User: The target is a CBM11 domain-containing protein from the Cyanobacteriota/Melainabacteria group.

Target sequence: MKSADGWMKDGNPEQYEIGIDDSTVHNASPSLAIRFNSDDEPAGFAAAFQNLEARKFLDKRLRMTAFVKTEQVDGAGLWMRVDGPNEDQPLAFDNMFTRQIKNTTDWKRYEVVLDIPARATGISYGALLNGKGQVWVADFNFEEVGNDVATTVKKPRKTATRSA

Starting nanobody, numbered sequentially: QVQLVESGGGLVQAGGSLRLSCTASGRLFGIVYVAWFRQAPGKEREFLATVSLVDDSTYYMDSVKGRFTISRDKGKNTVYLQMDSLKPEDTAVYYCTAAKLNPYNPDYWGQGTQVTVSS

The predicted pose of the binder on its target:
């Protein structure tokens, strides 16, 4: 694999290799690859991510798509995180936890759809690999969508509304 | 620095119920998930259930689905594990955990609380 310049690493990447794989391509595009690369049992996971400016998408619904291929993975997914200025938790988050990609799959398009609140200060996005195997991701795309496209996460619960 | 404190463990007869509590001391900065794990003697740690602090969504492993319920009290900064229809094979040390990104590989672990289910 070649160096994954422009991608930041997260999780416990010591047992993993993260790089660009130009021999496994989608529509001739090189892929971001995360591979378990250790003789020991997995003690963690690896993630790769980039930042996206929130300013363009404030008060919008953002659809991220990418193509994903897997080989013998325990679990893989895309993820997106929306941060605010003073929040303990992110404003929105989806890592495909309830719909993880497992085992060996050919290239398929996946999505993460989140609302970007007006107070958002940053967006992070990428891929992750739990346990063993290898995941490839290509062709990240970002599109503002309308409310007719459902978010991929449960909406935060509302507090009771009171009239002034 | 987050510290997680479990309580509510103990001895219970098969078929009984127990409620575990997990309270965080300190800020849960960046934490998305709280999850429960358990470890029986001579076994590896086993993920059981998680709740998202972002949207309150929950997920359960099949081995406990329908018997265990994870919930939270936002006002008390506390997460619960309600355990019903307990079996001797549920005997283990139960751990509360917190994670920023991946609940299967948490960033923080509590000290654990012993649950013993007698036949």
């Amino acid at each position: 694999m070649k160096s994954a310049d422009g991608w930041m690493k997260d999780g416990n990447p010591e047992q993993y290799e993260i790089g660009i794989d130009d021999s496994t391509v989608h529509n001739a595009s090189p892929s971001l690859a995360i591979r378990f690369n250790s003789d020991d049992e997995p003690a963690g996971f690896a993630a790769a991510f980039q930042n996206l400016e929130a300013r363009k998408f404030l008060d919008k619904r953002l659809r991220m798509t990418a193509f994903v291929k897997t080989e013998q993975v325990d679990g893989a997914g895309l993820w997106m995180r929306v941060d605010g200025p003073n929040e303990d938790q992110p404003l929105a988050f989806d890592n495909m936890f309830t719909r993880q990609i497992k085992n060996t799959t050919d290239w398929k398009r996946y999505e993460v759809v989140l609302d970007i609140p007006a107070r958002a200060t940053g967006i992070s996005y990428g891929a992750l690999l739990n346990g063993k195997g290898q995941v490839w991701v290509a062709d990240f795309n970002f599109e503002e969508v309308g409310n007719d496209v459902a978010t991929t996460v449960k909406k935060p619960r509302k507090t009771a509304t009171r009239s002034a | 620095q987050v510290q997680l404190v479990e309580s509510g463990g103990g001895l219970v007869q098969a078929g009984g119920s127990l409620r575990l509590s997990c309270t965080a001391s300190g800020r849960l900065f960046g934490i998305v998930y709280v999850a429960w794990f358990r470890q029986a003697p001579g076994k590896e740690r086993e993920f059981l259930a998680t709740v998202s602090l972002v949207d309150d969504s929950t997920y359960y492993m099949d081995s406990v689905k329908g018997r265990f319920t994870i919930s939270r009290d936002k006002g008390k900064n506390t997460v619960y594990l309600q355990m019903d229809s307990l079996k001797p094979e549920d005997t283990a040390v139960y751990y509360c955990t917190a994670a920023k990104l991946n609940p299967y590989n948490p960033d923080y672990w509590g000290q654990g609380t012993q649950v013993t289910v007698s036949s």

All structures and binding effects discussed here are computed, and none has been measured.

The first trial changes the nanobody's Arg27 to Tyr, Leu101 to Val and Pro103 to Arg. What happens?

Model: Predicted binding is sharply reduced. In the parent, CDR1's Arg27 forms a salt bridge with the target's Asp88. In CDR3, Leu101 nestles against the target's Phe45, Trp79 and Phe93, and Pro103 meets its Phe97. The variant cannot be placed reliably, so lost charge pairing and poorer hydrophobic fit are only possible explanations.

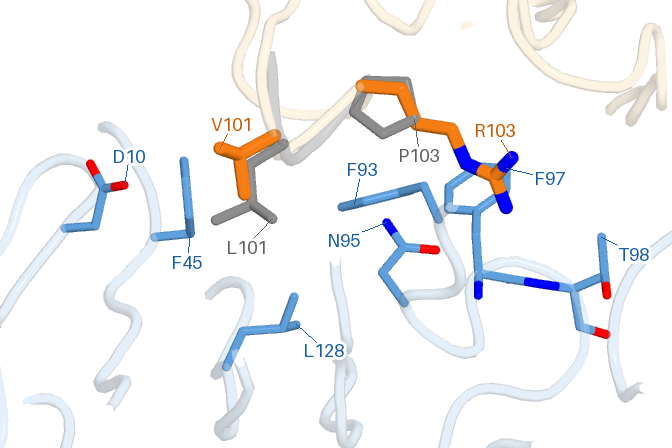
Leu101 to Val and Pro103 to Arg, overlaid on the parent's pose near target Phe45, Phe93 and Phe97, with old side chains gray, new ones orange and target residues blue. The close-ups each come from a single predicted structure, whose polar contacts are dashed; the text goes by what most predictions agree on, which may be fewer bonds.

User: What about Val54 to Ala with Asp55 to Pro, in CDR2?

Model: These edits are expected to hurt badly. Val54 rests against the target's Pro90 and Ala92, and Asp55 against its Lys154. The variant's pose is again uncertain, but alanine offers less surface, while proline removes a charge and may distort the loop.

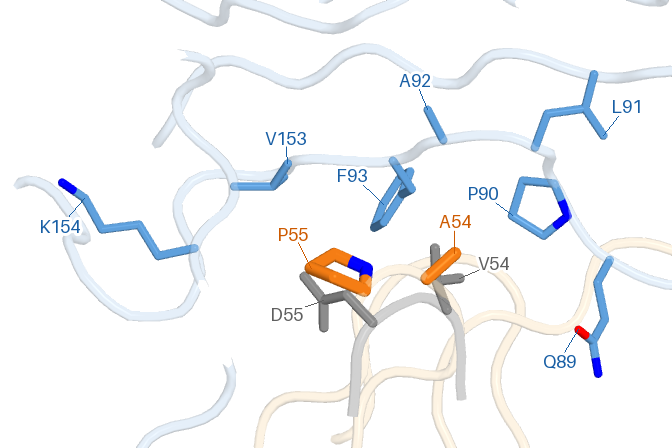
Val54 to Ala and Asp55 to Pro, near target Pro90, Ala92 and Lys154.

User: And Leu53 to Tyr with Tyr104 to Trp?

Model: The pair is predicted to impair binding. Position 53 still meets the target's Gln89, but Trp104 loses the tyrosine's hydrogen bond to target Gln100 and only grazes Phe97. The nanobody also gives up Arg27's salt bridge, Ile31's backbone hydrogen bond to target Gln89 and Asp55's contact with target Lys154.

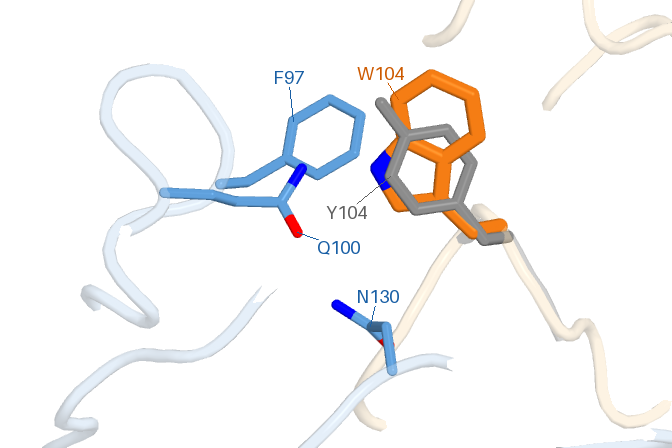
Tyr104 to Trp, beside target Phe97, Gln100 and Asn130.

User: How does Leu28 to Arg fare?

Model: Predicted binding is reduced. Arg28 forms no salt bridge with the target's nearby Asp88, and both it and Ile31 lose their backbone hydrogen bonds to target Gln89, suggesting that CDR1 shifts.

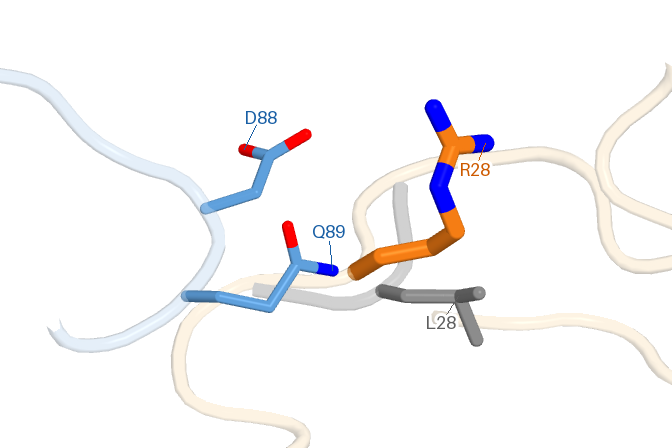
Leu28 to Arg, near target Asp88 and Gln89.

User: What does Leu53 to Tyr do alone?

Model: It is predicted to be harmful. Tyrosine keeps the contact with the target's Gln89, but Leu28 and Ile31 lose their backbone bonds to that residue. Arg27 switches from target Asp88 to Glu87, which Phe29 now also touches. The larger ring may displace CDR1, and could account for the earlier loss alongside Trp104.

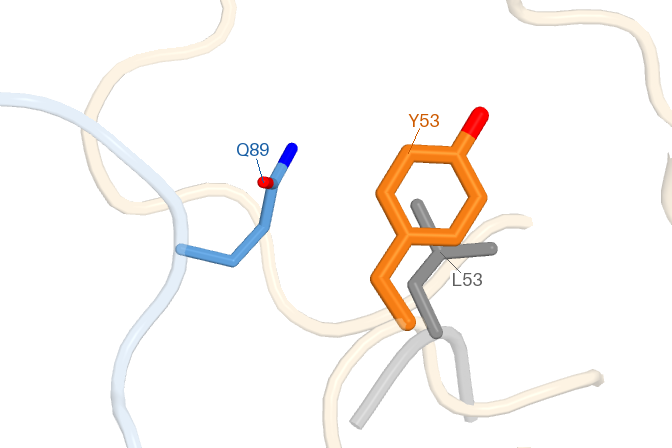
Leu53 to Tyr, beside target Gln89.

User: Next, Tyr33 to Phe and Tyr59 to Lys?

Model: Predicted binding is improved, making this the new parent. Phe33 in CDR1 gives up a hydrogen bond to the target's Asn95 but stays against Phe93 and Asn95 and also reaches Phe97. Lys59 in CDR2 retains target Phe97 and adds Thr98. The nanobody's Ser57 and Tyr104 make new contacts with Phe97, and Asp55 bonds to the backbone of target Lys154. A closer fit around Phe97 may be responsible, though neither edit is isolated.

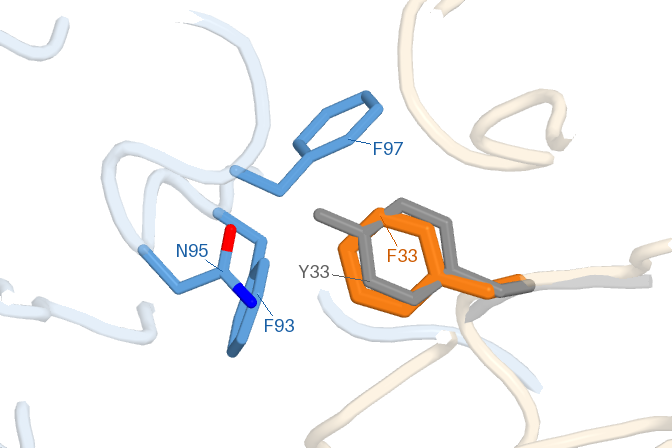
Tyr33 to Phe, among target Phe93, Asn95 and Phe97.

User: What follows from Gly30 to Arg?

Model: This edit is predicted to improve binding and is carried forward. Both residues make the same hydrogen bond from their backbone to that of the target's Asp88, so the contacts do not explain the gain. A positive charge may suit this acidic loop.

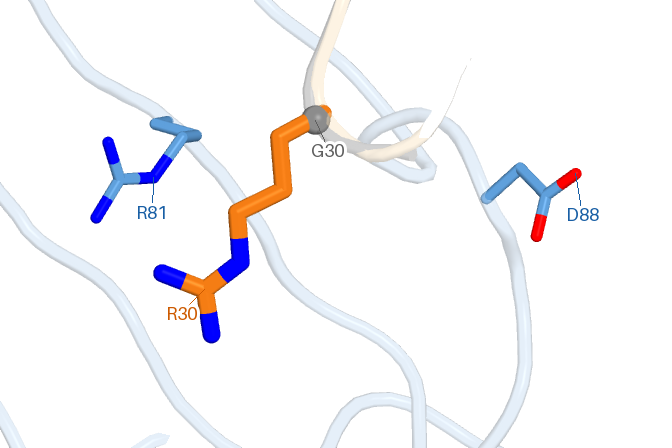
Gly30 to Arg, near target Arg81 and Asp88.

User: How about Phe29 to Pro, Pro103 to Val and Asn105 to Asp?

Model: Together they are expected to hurt. Position 29 remains peripheral, and Val103 still meets the target's Phe97. Asp105 stays against target Gly44 and Phe45 but trades a hydrogen bond with Asn130 for one with Phe45's backbone. Arg30 gains contact with target Glu87, while Leu28 and Ile31 lose their bonds to Gln89. Moving prolines may reshape both loops.

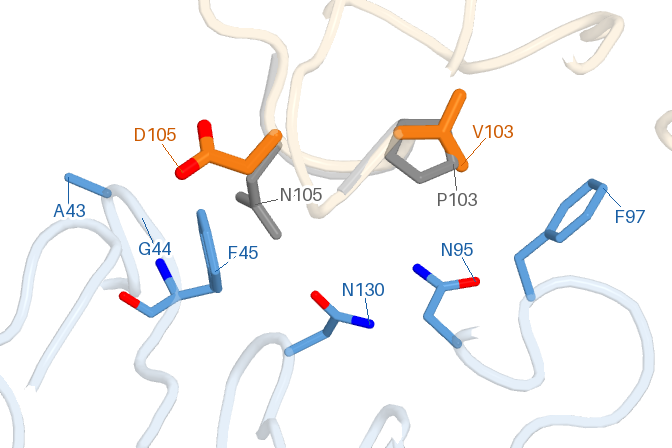
Asn105 to Asp and Pro103 to Val, near target Gly44, Phe45, Phe97 and Asn130.

User: And Ser52 to Asn, Lys59 back to Tyr, and Lys100 to Arg?

Model: The combination is predicted to be helpful and becomes the parent. In CDR3, Lys100 only skims the target's Phe93, whereas Arg100 forms a salt bridge with its Asp10. That is a plausible source of the gain, though not an isolated one. Position 52 remains marginal, and Tyr59 keeps target Phe97 but drops Thr98. Phe29 now meets target Glu87, and Arg30 meets Arg81. Phe33 leaves Phe97 and the backbone bonds to target Gln89 disappear, so these contacts seem dispensable.

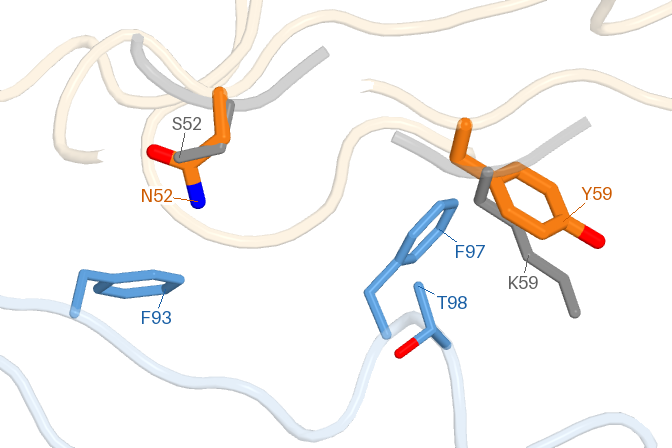
Lys59 to Tyr and Ser52 to Asn, near target Phe93, Phe97 and Thr98.

User: What comes of Ser57 to Asp, Leu101 to Tyr and Tyr104 to Trp?

Model: Predicted binding is reduced. Positions 57 and 104 keep their target partners, Lys154 and Phe97. Tyr101 hydrogen-bonds to target Asp10 and reaches Ala47 but loses Phe93, and Phe29 leaves target Glu87. Leucine may fit this aromatic patch better, although the other edits could contribute.

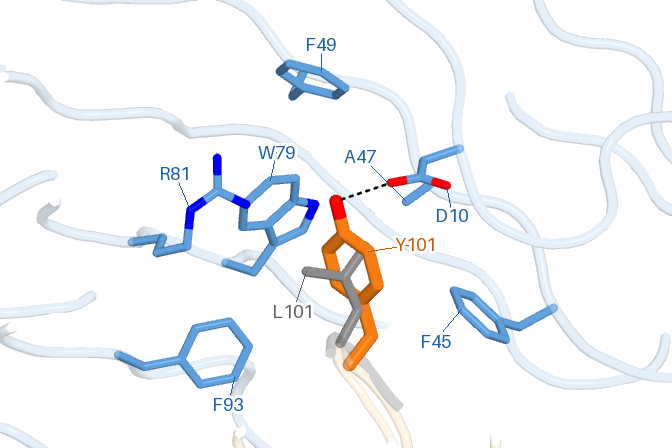
Leu101 to Tyr, among target Asp10, Phe45, Ala47, Trp79 and Phe93.

User: What about Ile31 to Asn with Tyr59 to Met?

Model: They are predicted to impair binding severely, and the contacts do not show why. Position 31 hardly engages the target either way, Met59 still meets its Phe97, and Val54 gains its Pro90. Perhaps isoleucine supports CDR1's shape in a way polar asparagine cannot.

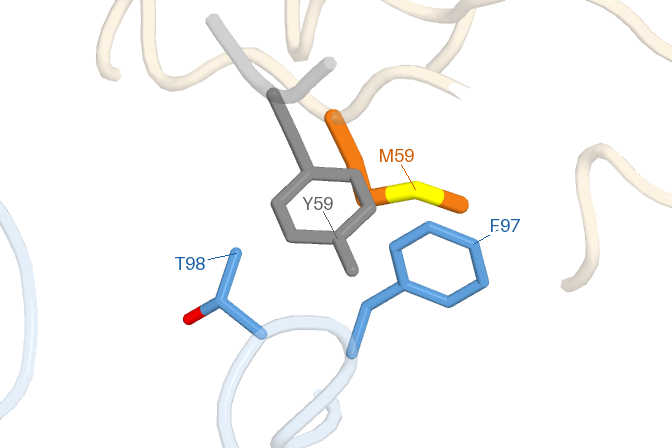
Tyr59 to Met, beside target Phe97 and Thr98.

User: How do Phe33 to Tyr, Leu53 to Trp and Asn102 to Trp turn out?

Model: Predicted binding is essentially unchanged, so the parent stays. Tyr33 restores the hydrogen bond to the target's Asn95, and Trp53 reaches its Gln89. In CDR3, Trp102 preserves the asparagine's contacts with target Phe45 and Asn130 while spreading across Asn95, Phe97, Gln100 and Leu128. However, Arg27 loosens against target Asp88 and Thr50 leaves Phe97, so gains and losses may cancel.

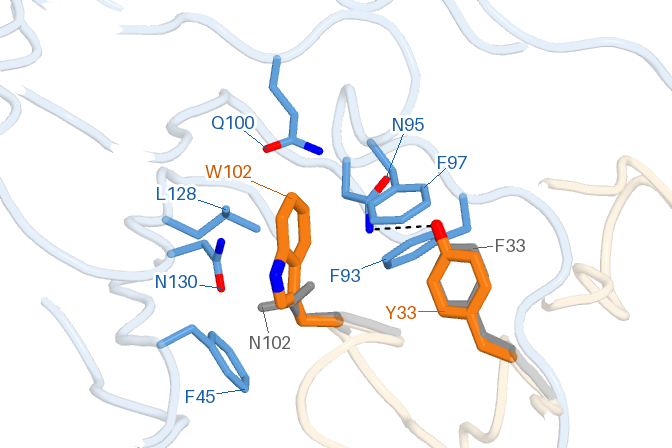
Asn102 to Trp and Phe33 to Tyr, near target Phe45, Phe93, Asn95, Phe97 and Asn130.

User: And Thr50 to Asn with Arg100 to Tyr?

Model: A large loss of binding is predicted. Neutral Tyr100 cannot keep the salt bridge to the target's Asp10, and Asn50 in CDR2 largely loses threonine's contact with its Phe97. Leu101 also leaves target Asp10, and CDR1 loses Glu87 and Arg81, despite new contacts from Leu53 and Val54. This supports a role for Arg100 without separating it from Thr50.

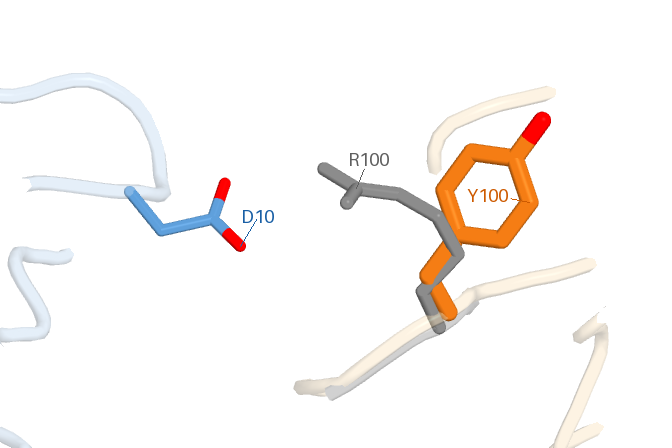
Arg100 to Tyr, near target Asp10.

User: What of Leu28 to Phe, Phe33 to Tyr and Asp56 to Met?

Model: These are predicted to be harmless, with no real gain, and the parent is kept. Positions 28 and 56 only brush the target before and after. Tyr33 again hydrogen-bonds to its Asn95, without evident benefit.

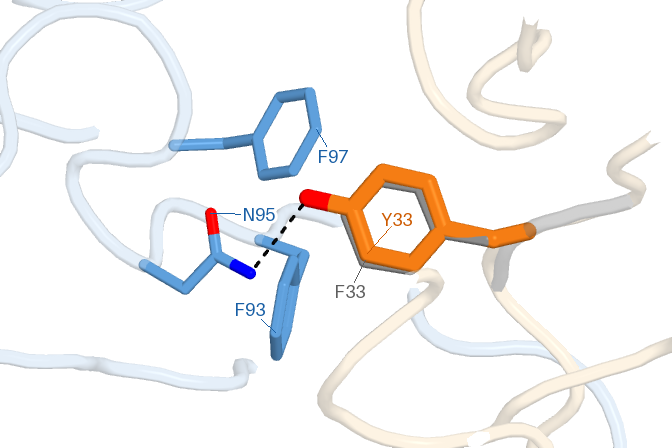
Phe33 to Tyr, among target Phe93, Asn95 and Phe97.

User: What happens with Val54 to Tyr and Asp55 to Gln?

Model: The pair is expected to hurt greatly. Position 54 moves from the target's Ala92 to Pro90, which Arg30 now also touches. Gln55 trades target Lys154 for Val153 and a hydrogen bond to Asp94, and Ser57 loses Lys154 too. As with alanine and proline here, both valine's fit and aspartate's charge are gone, and either could matter.

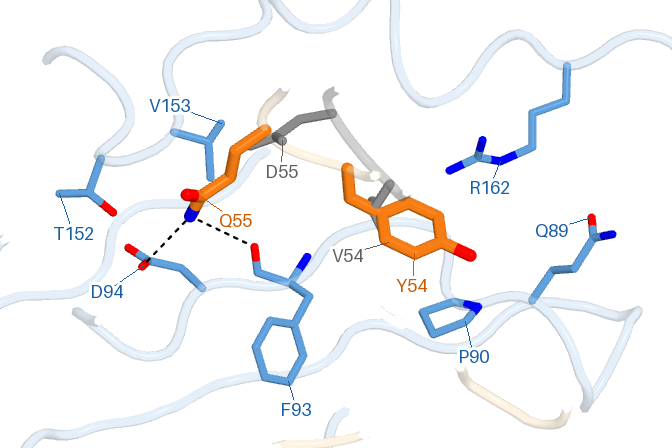
Asp55 to Gln and Val54 to Tyr, near target Pro90, Asp94 and Val153.

User: Which design is best overall, and what does this target want?

Model: The best carries Gly30 to Arg, Tyr33 to Phe, Ser52 to Asn and Lys100 to Arg. Its predicted binding is greatly improved over the start, with a confidently modelled interface.

Final sequence: QVQLVESGGGLVQAGGSLRLSCTASGRLFRIVFVAWFRQAPGKEREFLATVNLVDDSTYYMDSVKGRFTISRDKGKNTVYLQMDSLKPEDTAVYYCTAARLNPYNPDYWGQGTQVTVSS

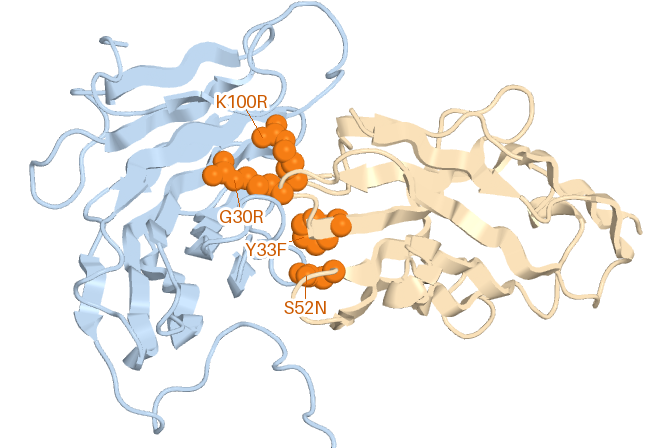
The final complex, with the target pale blue, the nanobody pale orange and side chains that differ from the start as orange spheres.

The predictions favor a hydrophobic center. The nanobody's Leu101 sits against the target's Phe45, Trp79 and Phe93, while Val32 and Phe33 cover Phe93, with tyrosine apparently tolerated at 33. Thr50, Tyr59, Pro103 and Tyr104 surround target Phe97. Asn102 and Asn105 border target Phe45, with Asn102 bonding to Asn130.

Around this center, they favor complementary charges: Arg100 with target Asp10, Arg27 with Glu87 and Asp88, and Arg30 with Asp83, despite the like charge of nearby target Arg81. In CDR2, they favor compact Val54 against target Ala92 and acidic Asp55 beside Lys154.

The predictions argue against Arg28 and Tyr53, each tried alone. Evidence from combined edits is less specific, but discourages replacing Val54 and Asp55, resizing Leu101, introducing Trp104, putting asparagine at 31 or 50, or removing the charge at 100. Extra contacts alone do not ensure better predicted binding.